The target is a DUF2508 family protein from Enterococcus.

Target sequence: MLNKKNIMGIIQDHQDEIDQLEYELEQARQWCMTESVKSLSNRLSYLRDNQYRYKLQAKAWGLIEKV

Starting binder sequence: PNFLEESGYSSSKVSELKRALSEARRNGDAESALKAIKEAESLFRSAGNTERADHIERVLAFIADLPDDSEKIARIKKRLLLLFSLDVIAALSQ

Modelled complex:
């Protein structure tokens, strides 16, 4: 259940995975892994959108100033 | 002589490798993925497709060269093999 106690942890968990996938995407581009680039890009878009929605809620709860 | 059998043999092996790669990805089995990727490299090289064989060789060398000194790096290596399996399936599907 989403609440003030857990939302910042969820945002951080998303950031940790985003950072991991951005590294993998950099490698996939460098090594011309075109299908991997497509797969990673789609997953990153999903994670970034989800994290953005959590950040909007955290802002509404006064936990952060910017999204 | 060299007529016809290469095409039929190559097609059967291609299907086998695509299934092995797809299964390895479903199961998260990086060891099976690596084995099938190496077989695909050999197939491309024996067929004279040195561009694809060299690409596979370079990517596998990169993954192998990542320092194997932490659980984090071990997970990254496994993930890269499973990701690269997508590229190998696509190459086999051309």

Every structure and outcome here is a model's prediction, and none has been tested in the laboratory.

What does D87E do to the starting design, our first parent? It is predicted to weaken binding greatly. Asp87, in the binder's fourth helix, lies against the target's Met33 and Glu35 and hydrogen bonds to the backbone of Thr34, Glu35 and Ser36, as well as to the Ser36 side chain. Glutamate keeps the charge but loses the bonds to Ser36 and the packing against Glu35. These target residues begin a helix, where exposed backbone NH groups welcome a carboxylate, and the extra methylene probably spoils the fit.

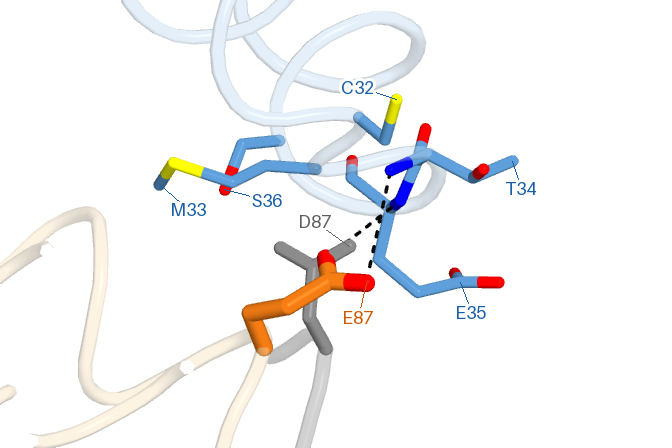
D87E beside target residues Cys32 to Ser36, with the old side chain gray, the new one orange and the target blue. The close-ups each come from a single predicted structure, whose polar contacts are dashed; the discussion ignores those that don't recur across predictions.

How does L66K, in a binder loop, compare? It underperforms the parent in silico. Leu66 only grazes the target's Tyr23, whereas lysine hydrogen bonds to it, and the binder's Arg79 gains a salt bridge to the target's Glu17. The contacts do not explain the decline, but they show that added polar interactions need not improve a design.

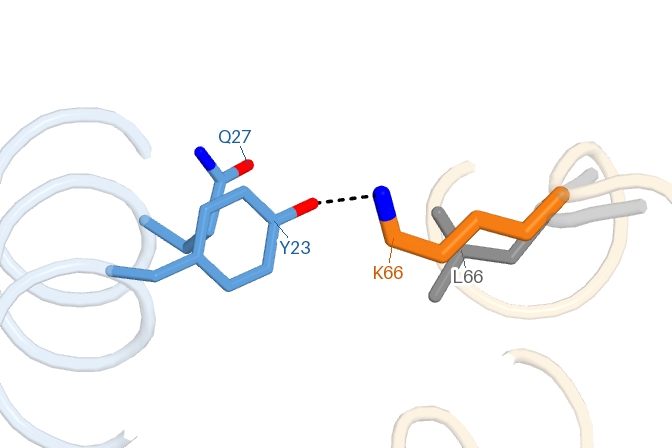
L66K with the target's Tyr23 and Gln27.

What happens when I76G removes a side chain from the fourth helix? The model sees about the same chance of binding. Ile76 rests against the target's Tyr23, while glycine merely brushes Gln20 and Glu24, and the bridge from the binder's Arg79 to the target's Glu17 appears again. The Tyr23 contact seems dispensable, or its loss is offset. The parent keeps isoleucine.

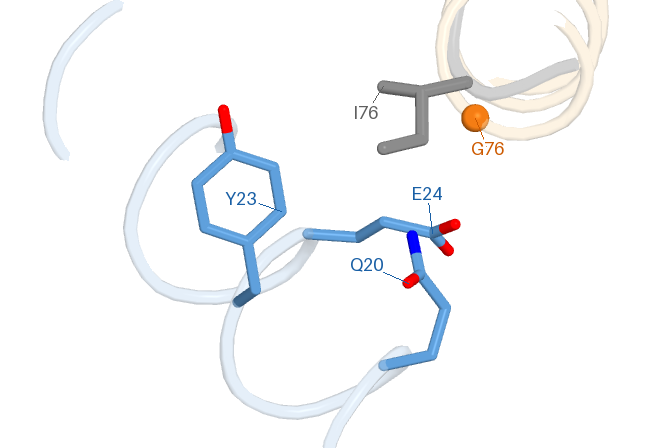
I76G with the target's Gln20, Tyr23 and Glu24.

And D87L, which keeps roughly the shape of aspartate without its charge? By the model, this variant is far less likely to bind, and it cannot be placed on the target with confidence. Leucine's side chain can accept none of the hydrogen bonds that Asp87 receives from the target's Thr34 to Ser36, so that network may be what anchors the binder.

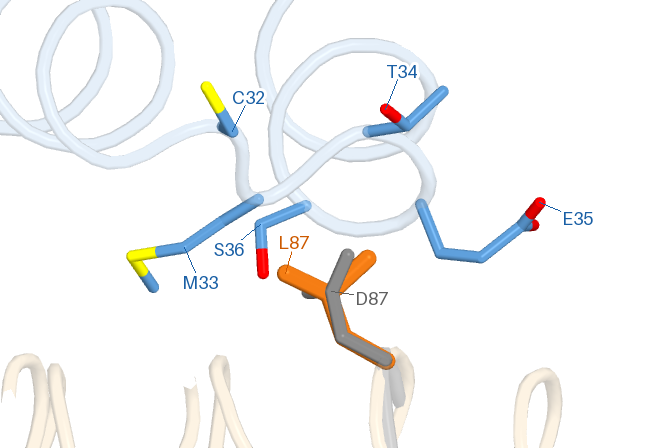
D87L, laid onto the parent's pose, with target residues Cys32 to Ser36.

Moving to the binder's third helix, what comes of H55I? It underperforms by a wide margin in silico. His55 hydrogen bonds to the backbone of the target's Trp31. Isoleucine has no polar group to do so and makes no lasting contact. The binder's Val59 now meets Trp31, but that apparently cannot replace the bond.

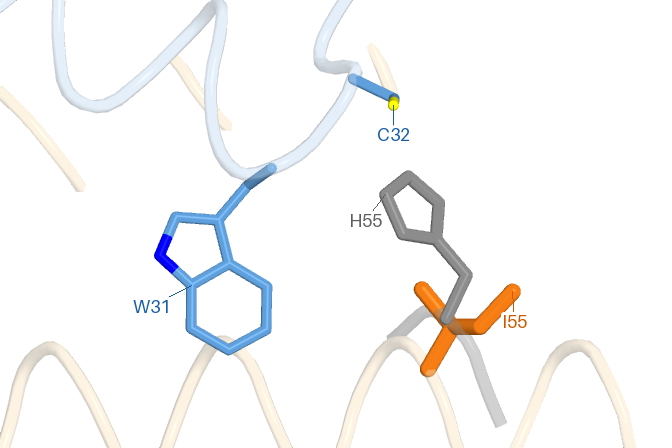
H55I with the target's Trp31 and Cys32.

What difference does one hydroxyl make, in F84Y? Predicted binding weakens. In the fourth helix, both Phe84 and its replacement sit against Met33 in the target's loop, and the binder's Val59 again picks up Trp31. With no contact lost, the cause is unclear, though a hydroxyl may be costly to bury beside a nonpolar methionine.

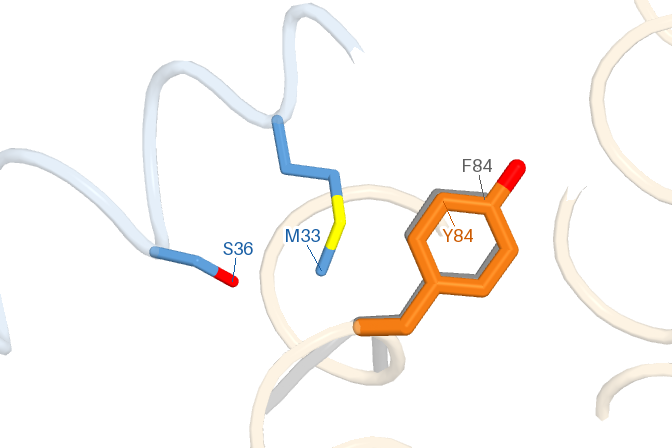
F84Y with the target's Met33 and Ser36.

How does the fourth helix respond to R79W? The variant falls far below the parent in silico. Arg79 lies along the target's Glu24 and forms a salt bridge with it. Tryptophan touches both Gln20 and Glu24 but makes no polar bond to either. A bulky, mostly nonpolar ring probably suits this acidic spot poorly because it covers the carboxylate without partnering it.

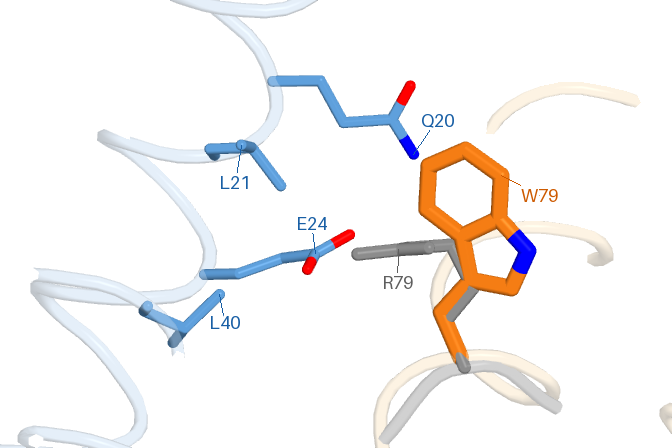
R79W with the target's Gln20, Leu21, Glu24 and Leu40.

What about another arginine, with R58I in the third helix? Predicted binding is essentially unchanged, and the substitution is not kept. Arg58 leans on the target's Trp31, and isoleucine has no consistent target contact. Meanwhile the binder's Val59, Ile63 and Leu66 close in on Trp31, and its Phe62 leaves the target's Gln27. The tryptophan seems able to trade one set of neighbours for another.

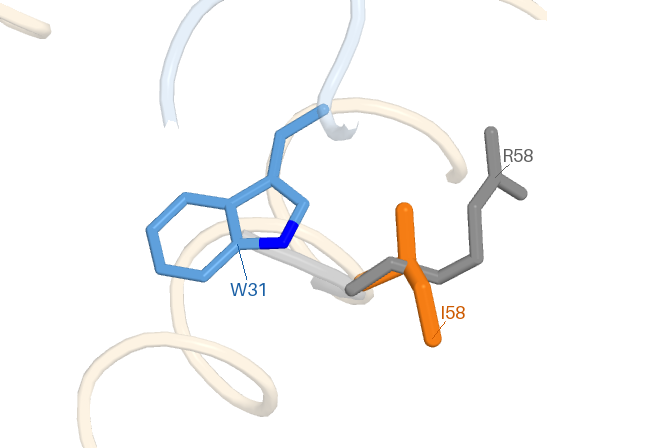
R58I with the target's Trp31.

Leu80, in the binder's fourth helix, only skims the target's Glu24 and Met33, so what follows from L80E? The model finds binding much less likely and settles on no reliable arrangement of the complex. Glutamate would put a negative charge near an acid and a nonpolar side chain, and it might also disturb the binder's own core. Even a lightly touching position can restrict the chemistry allowed.

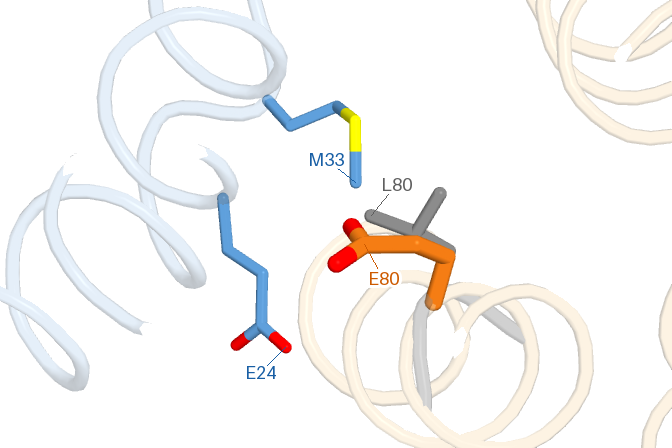
L80E, laid onto the parent's pose, with the target's Glu24 and Met33.

Back at the binder's His55, how does H55D fare? It underperforms in silico, though less severely than isoleucine. The bond to the target's Trp31 backbone disappears, aspartate finds no regular partner, and the binder's Val59 meets Trp31. If histidine donates its hydrogen bond to a backbone carbonyl, a carboxylate could not take over.

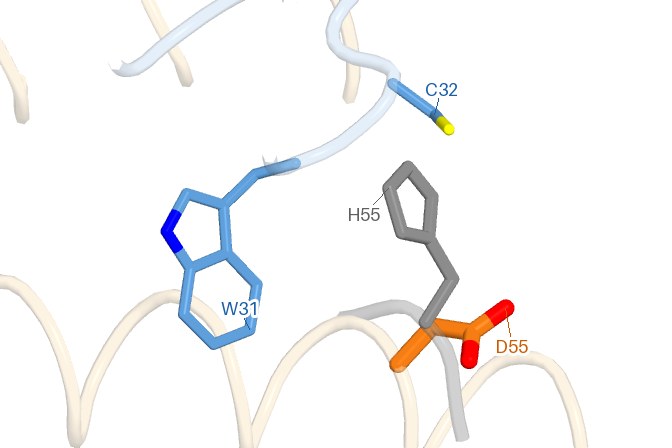
H55D with the target's Trp31 and Cys32.

And the opposite charge, H55R? This too is predicted to weaken binding. Arginine can donate hydrogen bonds, yet it makes no persistent target contact, and the same contact between the binder's Val59 and the target's Trp31 appears. Nonpolar, acidic and basic replacements all lose the backbone bond, which suggests that histidine's particular reach and geometry matter.

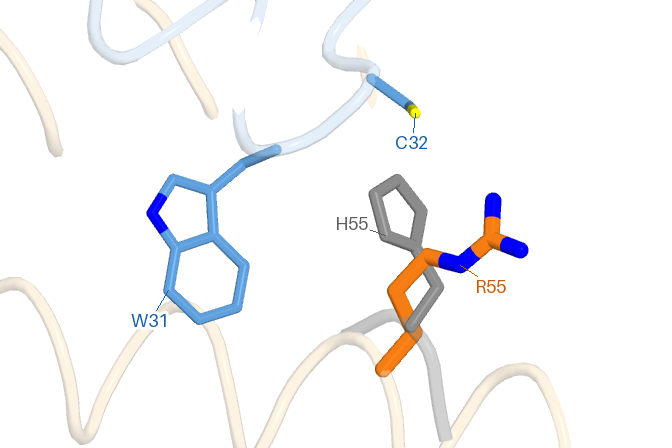
H55R with the target's Trp31 and Cys32.

What is the effect of F62K, further along the third helix? It outperforms the parent in silico and becomes the new parent. Phe62 touches the target's Gln27 and Trp31. Lysine gives up Gln27 but stays against Trp31, which also gains the binder's Val59, Ile63 and Leu66 as neighbours. A flexible chain may let the indole settle in while offering it a nearby positive charge. The same neighbours gather in R58I with no predicted benefit, however, so they are probably not the whole explanation.

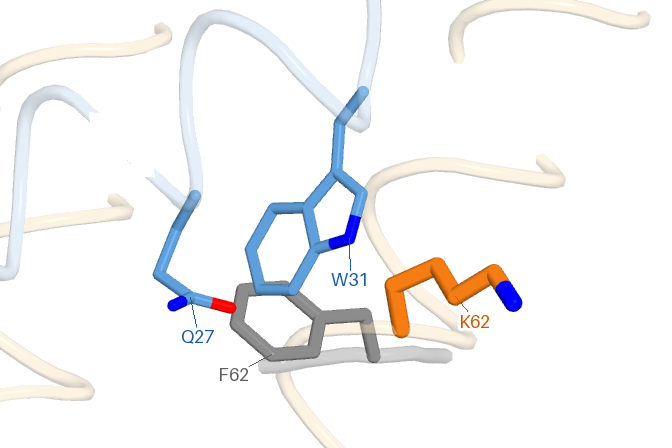
F62K with the target's Gln27 and Trp31.

With Lys62 in the binder, what does S85T change? The variant performs about as well as the parent in silico and is left behind. Neither serine nor threonine holds a contact with the target from this spot in the fourth helix, which fits the indifference. Nearby, the binder's Leu80 gains the target's Gln27, while its Leu83 lets go of Glu24.

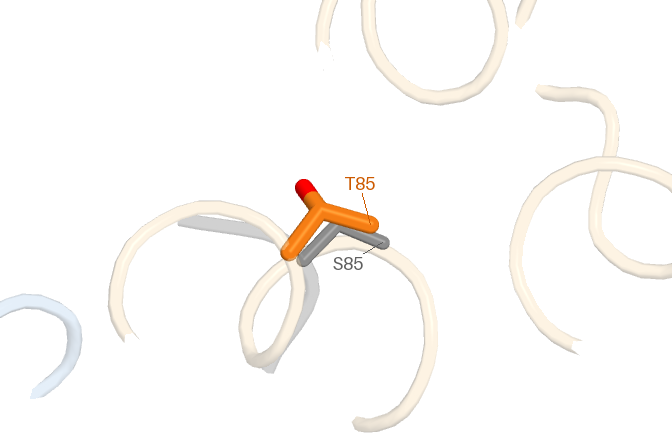
S85T, with no target residue close enough to be drawn.

What does a different ring do at the binder's position 79, in R79H? By the model, the design is more likely to bind, and this step gives us a parent carrying F62K/R79H. Histidine stays against the target's Glu24 and replaces the salt bridge with a hydrogen bond. The binder's Ile76 gains the target's Gln20, and its Leu83 loses Glu24. Set beside tryptophan, this suggests that Glu24 wants a polar partner but need not have a full charge. Histidine may also have less flexibility to give up than arginine.

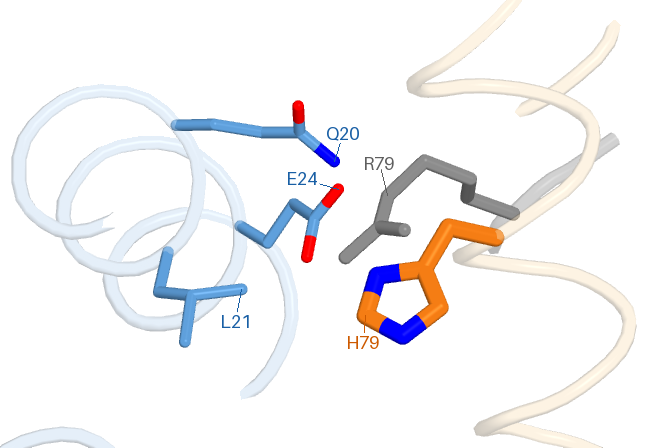
R79H with the target's Gln20, Leu21 and Glu24.

How does histidine fare in place of the binder's Asp87, in D87H? Binding is predicted to be much weaker. The ring touches the target's Met33 and Thr34 and keeps the backbone bond to Thr34, but those to Glu35 and Ser36 are gone. An imidazole apparently cannot engage the start of this helix as a compact carboxylate does.

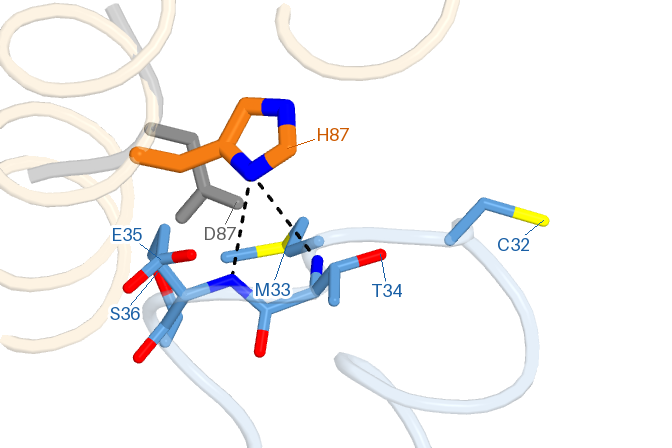
D87H with target residues Cys32 to Ser36.

What does R58F bring to this parent? It makes no real difference in silico, so arginine stays. By now the binder's Arg58 has no stable contact with the target, and phenylalanine restores one with Trp31. Aromatic rings often pair well, but this tryptophan is already surrounded and may have little to gain.

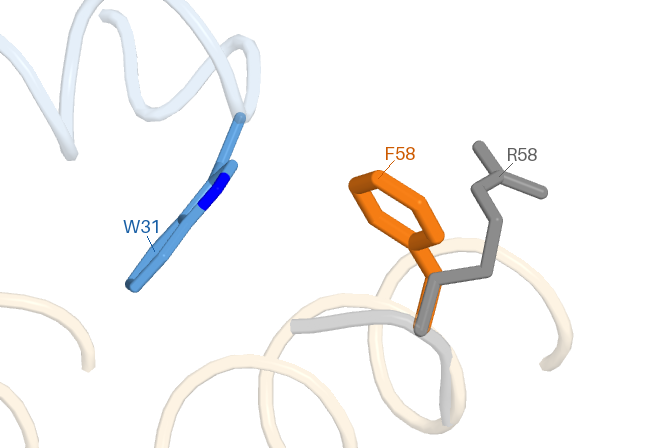
R58F with the target's Trp31.

What does D87E do against the F62K/R79H background? Once more it heavily underperforms in silico. Glutamate lies against the target's Met33, Thr34 and Glu35 and retains backbone bonds to the last two, yet again misses Ser36. Losing Ser36 on both backgrounds points to side-chain length as a requirement alongside charge.

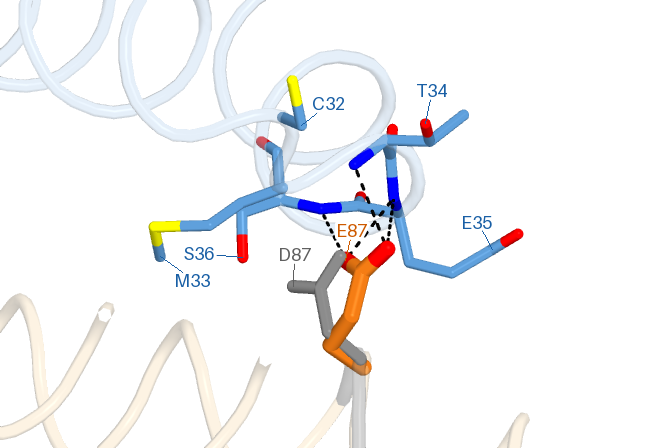
D87E on the F62K/R79H parent, with target residues Cys32 to Ser36.

And A90R, near the end of the fourth helix? The predicted likelihood of binding holds level, and alanine is retained. Ala90 touches the target's Glu35, and arginine keeps that contact while adding a salt bridge. The pair is probably exposed to water, where its attraction may only repay the cost of ordering a long side chain.

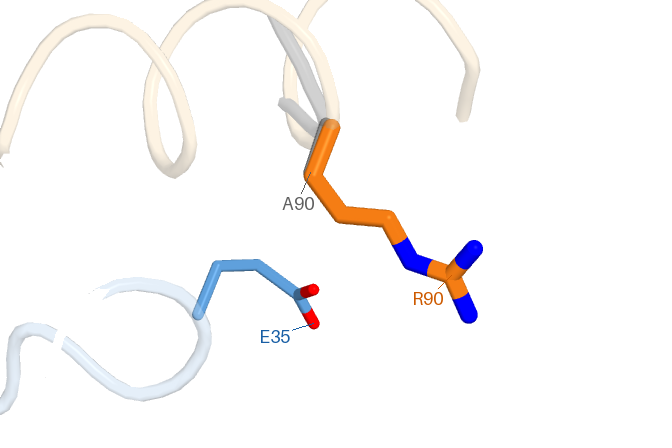
A90R with the target's Glu35.

The best design overall carries F62K/R79H. It far outperforms the starting design in silico, and its interface is predicted with confidence.

Final binder sequence: PNFLEESGYSSSKVSELKRALSEARRNGDAESALKAIKEAESLFRSAGNTERADHIERVLAKIADLPDDSEKIARIKKHLLLLFSLDVIAALSQ

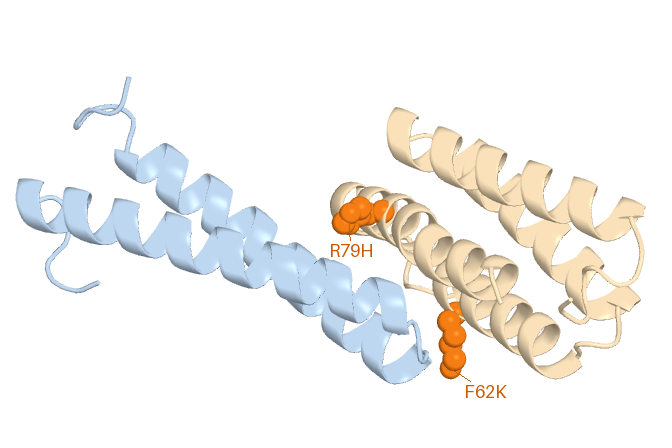
The whole final complex, with the target pale blue, the binder pale orange and the side chains changed by F62K/R79H as orange spheres.

So what does this target want from a binder? The predictions favor, above all, precisely placed polar groups: aspartate at binder position 87 for the target's Thr34 to Ser36, histidine at 55 for the Trp31 backbone, and a partner for Glu24 at 79, where histidine does best of those tried. Around the target's Trp31 they favor lysine over phenylalanine at 62, accompanied by the binder's nonpolar Val59, Ile63, Leu66 and Leu80. The binder's Phe84 and Val59 cover the target's Met33, while its Leu83, never varied, meets Ser36 and Leu40.

The predictions argue against a longer, nonpolar or ring-shaped side chain at binder position 87, and against replacing His55, placing tryptophan at 79, charging Leu66 or Leu80, or adding a hydroxyl to Phe84. Positions 58, 76, 85 and 90 tolerate the substitutions tried, but an extra contact or salt bridge there brings no computed advantage.